# Side-chain replacements in a minibinder against ribosomal protein bS6

The target was small ribosomal subunit protein bS6 from Poribacteria bacterium.

Target sequence: MREPRQYEVMFIIKPDLGAERTNDSINQVVEYMESNGCQVKRVERWGIRRLAYEIKKGQKFREGYYVIIIFDCDPQFAEPFKRWLMLRDEVLRVLLVRSEADPTKPIKPPTVEVLDVYEEELTPPQTTASSQASSQQSEKEG

Starting binder: NEEERYNRLKTGVKYVIIDLEFGESFEELAKIVIKDVEKLLGRSLSEDEKEFVKKVVYEIMKSQ

Modelled complex:
Amino acid sequence: MREPRQYEVMFIIKPDLGAERTNDSINQVVEYMESNGCQVKRVERWGIRRLAYEIKKGQKFREGYYVIIIFDCDPQFAEPFKRWLMLRDEVLRVLLVRSEADPTKPIKPPTVEVLDVYEEELTPPQTTASSQASSQQSEKEG
Amino acid sequence: NEEERYNRLKTGVKYVIIDLEFGESFEELAKIVIKDVEKLLGRSLSEDEKEFVKKVVYEIMKSQ
């Protein structure tokens, strides 16, 4: 009836929850999606990265934990899902778009390395010494 | 290959635009996104790539 459509959601989680609470948040989002009829096809955990722009949500944030999910759902659920996700206290930003992506392929972060020096995050993306961002990457089994 | 190059460019656009607030004109936002994507990638974009970025920005803003 309503034919499912593929979407991509990118959302940013507060960077200071720690690995366990961040993983719990992601799992809760996936569970909510599945309980509402979504077919989750890929979850990408990019880890903690410098925001392109400072975000203010109660306080100011310059980093965030990035998650991308490729999924199918009833189009009528897309807007309610986006709103539900935005209401979560730990979620700073949500971008929901229609997707033509191949869910079997990894979605690489736009830079080669995670930024580790606050003042040089976009200009020389050659090497990084990212400390904490990769701990959540191990949860992404592909 | 060019498909992978444009997929990475589209991802860069999403990475930049998710942090922005949509209170500006499409033209102004597209200029900001192009500049920031060039900074993010460490290179200039070709005219074809800039046109692609504008299209992606427009489509994202329209769907929000």

Every statement here about binding came from a prediction, and the structures, too, were computed rather than measured.

## The end of helix 1

The first step made the replacements I18A+E21L. Binder Ile18 lay against target Met10, Ile12, Arg93, Val94 and Leu95, while Glu21, in the following loop, formed a salt bridge with target Arg93. Our calculations indicated that the pair strongly disfavored complex formation, so the starting design remained the baseline, the best design so far. No reliable binding pose emerged. Lost hydrophobic bulk, the lost charge or both could have been responsible.

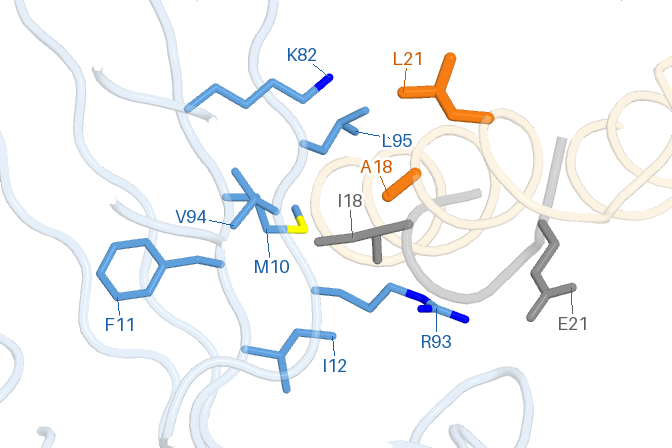
I18A+E21L laid onto the earlier pose near target Met10, Ile12 and Arg93, with old side chains gray, new ones orange and target residues blue. Only one of the repeated predictions is pictured each time, with dashes for its possible hydrogen bonds; the text counts only contacts that most of the models share.

Next came D19S. Binder Asp19 touched target Leu51, Ala52 and Tyr53, hydrogen bonding to the backbone of the last two. With serine introduced, predicted binding improved, and D19S entered the baseline. Ser19 kept the bond to Tyr53 and contacted target Tyr53 and Ile55, while binder Val16 gained contact with target Ala52. A small, uncharged side chain probably fitted this target loop more comfortably.

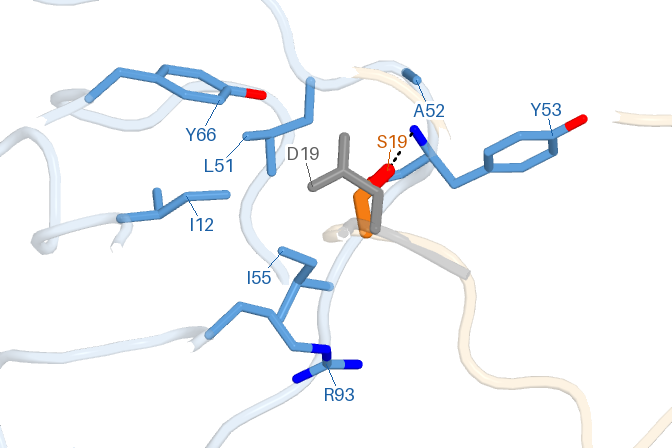
D19S beside target Leu51, Ala52, Tyr53 and Ile55.

I18T+L20Y changed binder Ile18, on the target's strands, and loop residue Leu20, which rested against target Tyr53. Swapped into the baseline, the pair impaired modelled binding and was dropped. Tyr20 still met Tyr53, whereas Thr18 kept target Met10, Ile12 and Leu95 but lost Arg93 and Val94. Threonine may have been too small and polar for that patch, although its effect was not isolated.

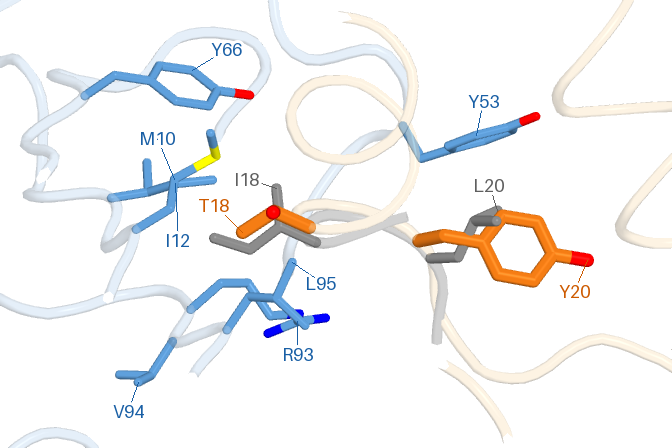
I18T+L20Y with target Met10, Ile12, Tyr53 and Leu95.

## Helix 1 across the target's strands

Y15P replaced binder Tyr15, which contacted target Trp46, Arg49, Tyr66 and Pro110 and hydrogen bonded to the Arg50 backbone. The calculations indicated that it strongly disfavored the complex, and it was discarded. The pose shifted, leaving Pro15 against target Met10 and Trp46. Losing the ring and its hydroxyl was a likely cause, and proline may also have strained the helix.

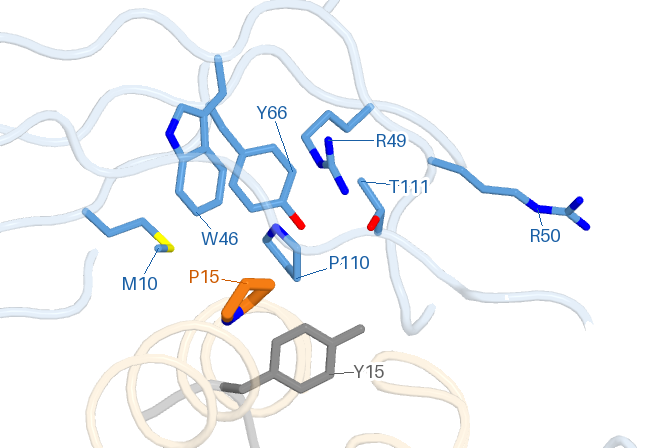
Y15P among target Met10, Trp46, Arg50 and Tyr66.

I18M returned to the binder isoleucine seated against target Met10, Ile12 and Arg93 through Leu95. With methionine in place, computed binding weakened, so isoleucine stayed. Met18 retained all those neighbors and added target Phe11, but binder Val16 lost target Ala52. The patch seemed to prefer isoleucine's compact, branched shape to a longer, more flexible chain.

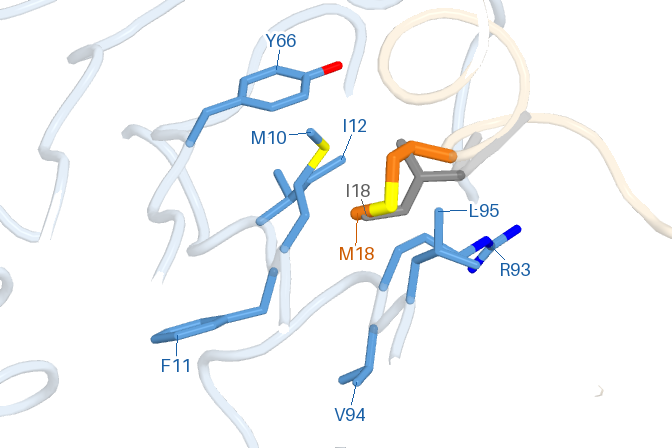
I18M against target Met10, Phe11, Ile12 and Leu95.

K14F replaced binder Lys14, which lay along target Glu8 and Leu95 and formed a salt bridge with Glu8. Placed in the baseline, it left predicted binding about the same and was not kept. Phe14 touched target Glu8, Met10, Leu95 and Val97, while binder Tyr15 lost target Trp46 and Arg49. The added hydrophobic contact plausibly offset those losses and the missing salt bridge.

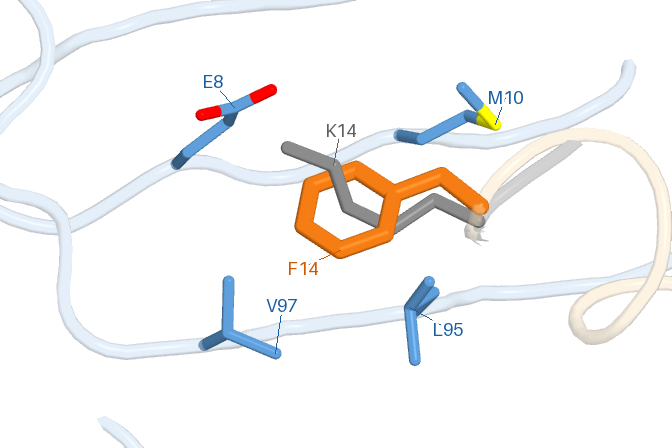
K14F near target Glu8, Met10, Leu95 and Val97.

Y15D+L41D altered binder Tyr15, in its site around target Trp46, Arg49 and Tyr66, and Leu41 on helix 2, which only grazed target Pro110. By our calculations the pair strongly disfavored association, and the baseline stood. Asp15 formed a salt bridge with target Arg49 and a hydrogen bond with Tyr66, while Asp41 brushed target Thr111. The new polar contacts apparently could not replace the ring and its bond to the target backbone, though Asp41 may have contributed to the loss.

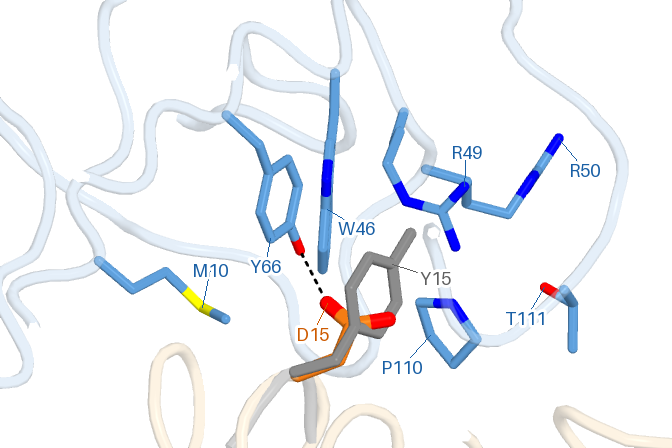
Y15D with target Arg49, Arg50, Tyr66 and Pro110.

I18W put tryptophan where binder Ile18 met the target patch around Met10, Ile12 and Leu95. Once it was introduced, expected binding weakened sharply, and the replacement was rejected. The binder could not be placed with confidence. The indole ring was probably too bulky for this site.

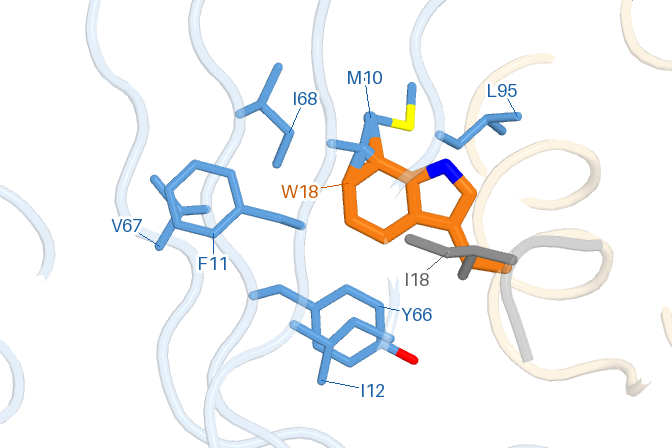
I18W near target Met10, Ile12, Tyr66 and Leu95.

## Helix 3 and the periphery

E38Q+S63Q changed binder Glu38 on helix 2 and Ser63 on helix 3, neither of which touched the target consistently. Swapped into the baseline, the pair boosted predicted binding, and both were carried forward with D19S. Gln38 still made no lasting contact, but Gln63 lay against target Val97 and Arg98 and hydrogen bonded to the Arg98 backbone. Binder Ile17 and Ile60 also gained contacts, with target Leu95 and Val97 respectively. The longer reach of Gln63 offered a plausible explanation, but neither replacement was tested alone.

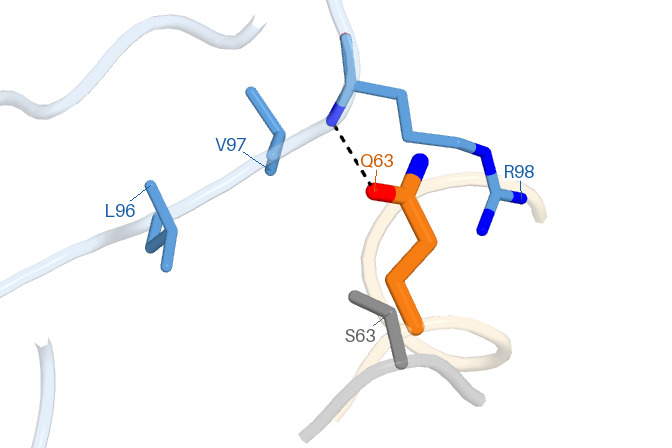
S63Q beside target Leu96, Val97 and Arg98.

L29M replaced binder Leu29, a helix 2 residue without a regular target partner. Our calculations indicated that it was about neutral toward complex formation, and it was not adopted. Met29 likewise stayed out of the interface. Binder Arg8 gained a hydrogen bond to the backbone of target Pro110, without evident benefit.

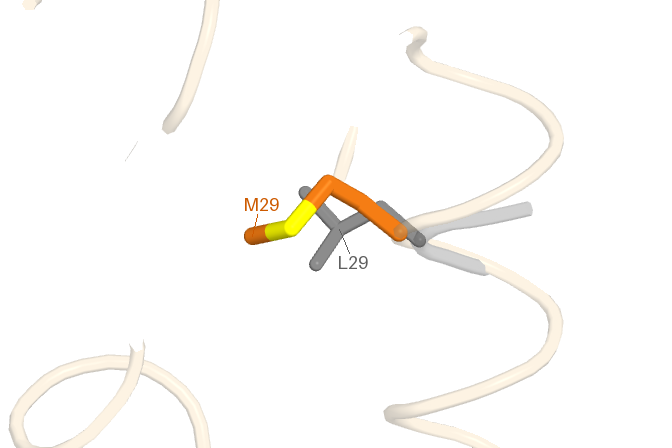
L29M on the binder, with no target residue close enough to draw.

R5M changed binder Arg5, early in helix 1 and also lacking persistent target contact. With it introduced, modelled binding stayed about the same, and arginine was retained. Met5 found no partner either, which probably explained the indifference.

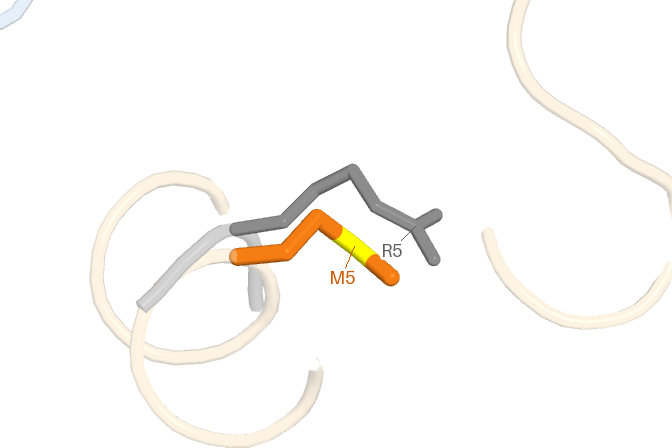
R5M on the binder, with no target residue within drawing distance.

## Around target Pro110 and Tyr53

Y15D+L40I replaced binder Tyr15, then against target Arg49, Tyr66 and Pro110 and bonded to the Arg50 backbone, and binder Leu40, which touched target Pro110 and Thr111. Added to the baseline, the pair severely impaired computed binding and was dropped. Asp15 hydrogen bonded to Tyr66 and still touched Pro110, but lost Arg49 and Arg50. Ile40 kept only Pro110, and binder Gln64 lost its bond to the backbone of target Leu96. As in the earlier steps at position 15, the missing tyrosine was the main suspect.

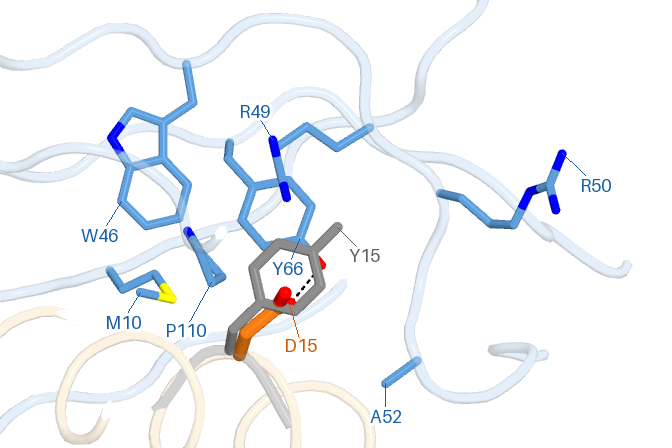
Y15D near target Arg49, Arg50, Tyr66 and Pro110.

L20M+L40I changed binder Leu20, against target Tyr53, and Leu40, against target Pro110 and Thr111. The calculations showed a roughly neutral effect on complex formation, so the baseline held. Met20 kept Tyr53, Ile40 again lost Thr111, and binder Ile18 picked up target Phe11. This tolerance of Ile40 suggested that Y15D had caused most of the previous step's loss.

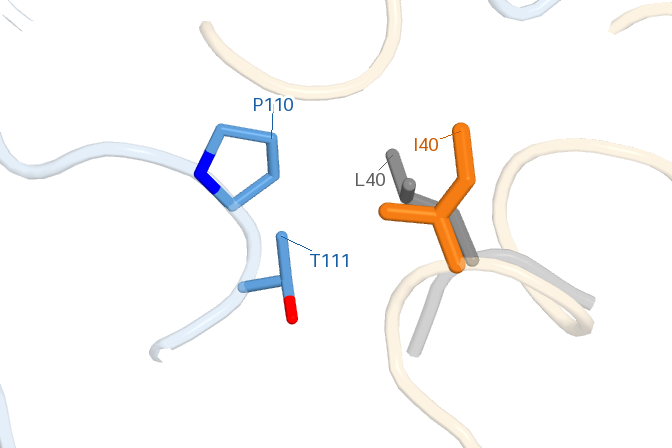
L40I beside target Pro110 and Thr111.

L20M was then made alone, at the binder leucine bordering target Tyr53. With only this replacement, predicted binding stayed much the same, and it was not retained. Met20 touched Tyr53, and binder Ile18 again reached target Phe11. Either hydrophobic chain seemed able to cover the tyrosine.

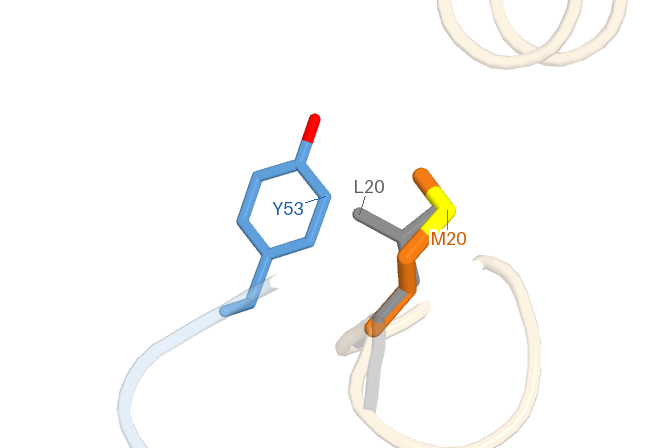
L20M beside target Tyr53.

## The strand patch and the binder's C-terminus

K14S+I18W replaced binder Lys14, which paired with target Glu8 and touched Met10 and Leu95, and Ile18 in the adjoining hydrophobic patch. Swapped into the baseline, the pair greatly impaired expected binding and was discarded. No dependable pose was found. I18W alone had behaved similarly, so shortening the side chain one helical turn away apparently did not make room for tryptophan.

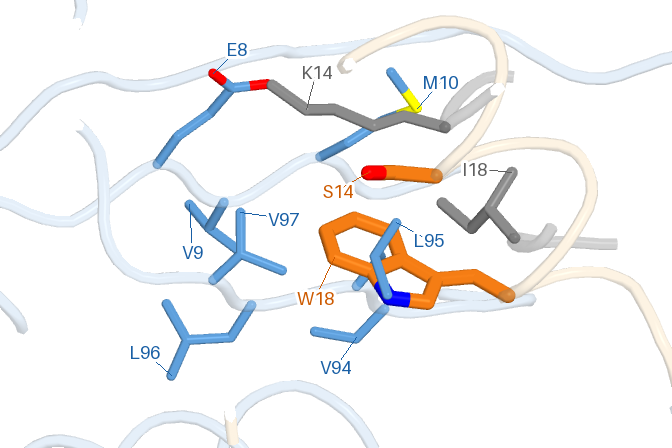
K14S+I18W laid onto the earlier pose near target Glu8, Met10 and Leu95.

Q64W changed the binder's terminal Gln64, which hydrogen bonded to target Lys82 and the Leu96 backbone. Our calculations indicated that it strongly disfavored complex formation, and glutamine stayed. Trp64 made no stable contact. A glutamine amide can both donate and accept hydrogen bonds, and it probably anchored the chain end in a way the indole could not.

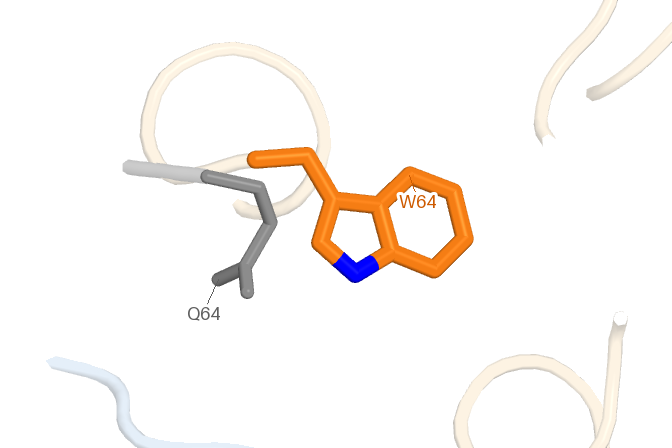
Q64W with the old binder laid onto the new pose and no target residue close enough to draw.

## The interface as a whole

The best design carried D19S+E38Q+S63Q. Its predicted binding was far better than that of the start, and its interface was modelled with confidence.

Final binder: NEEERYNRLKTGVKYVIISLEFGESFEELAKIVIKDVQKLLGRSLSEDEKEFVKKVVYEIMKQQ

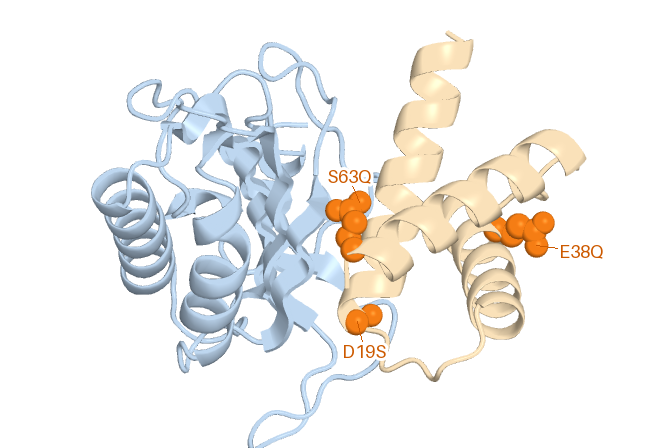
The whole final complex, with the target pale blue, the binder pale orange and side chains that differ from the start as orange spheres.

The predictions favored a binder anchored by isoleucine at 18, on target Met10, Ile12 and Leu95, and by tyrosine at 15, against target Tyr66 and Pro110 and bonded to the Arg50 backbone. At 19 they preferred small, neutral serine to aspartate beside target Tyr53 and Ile55, although its hydrogen bond was absent from the final model. They also favored glutamine at 64 and, less certainly, at 63, both bonding to the backbone of the target's Leu96 to Arg98 strand.

Binder position 14 accepted either a salt-bridging lysine or a hydrophobic phenylalanine. Positions 20 and 40 tolerated similar hydrophobic side chains, and methionine at 5 or 29 mattered little. The predictions argued against making position 18 longer or bulkier, and probably against shrinking it. They also disfavored proline or aspartate at 15 and tryptophan at 64.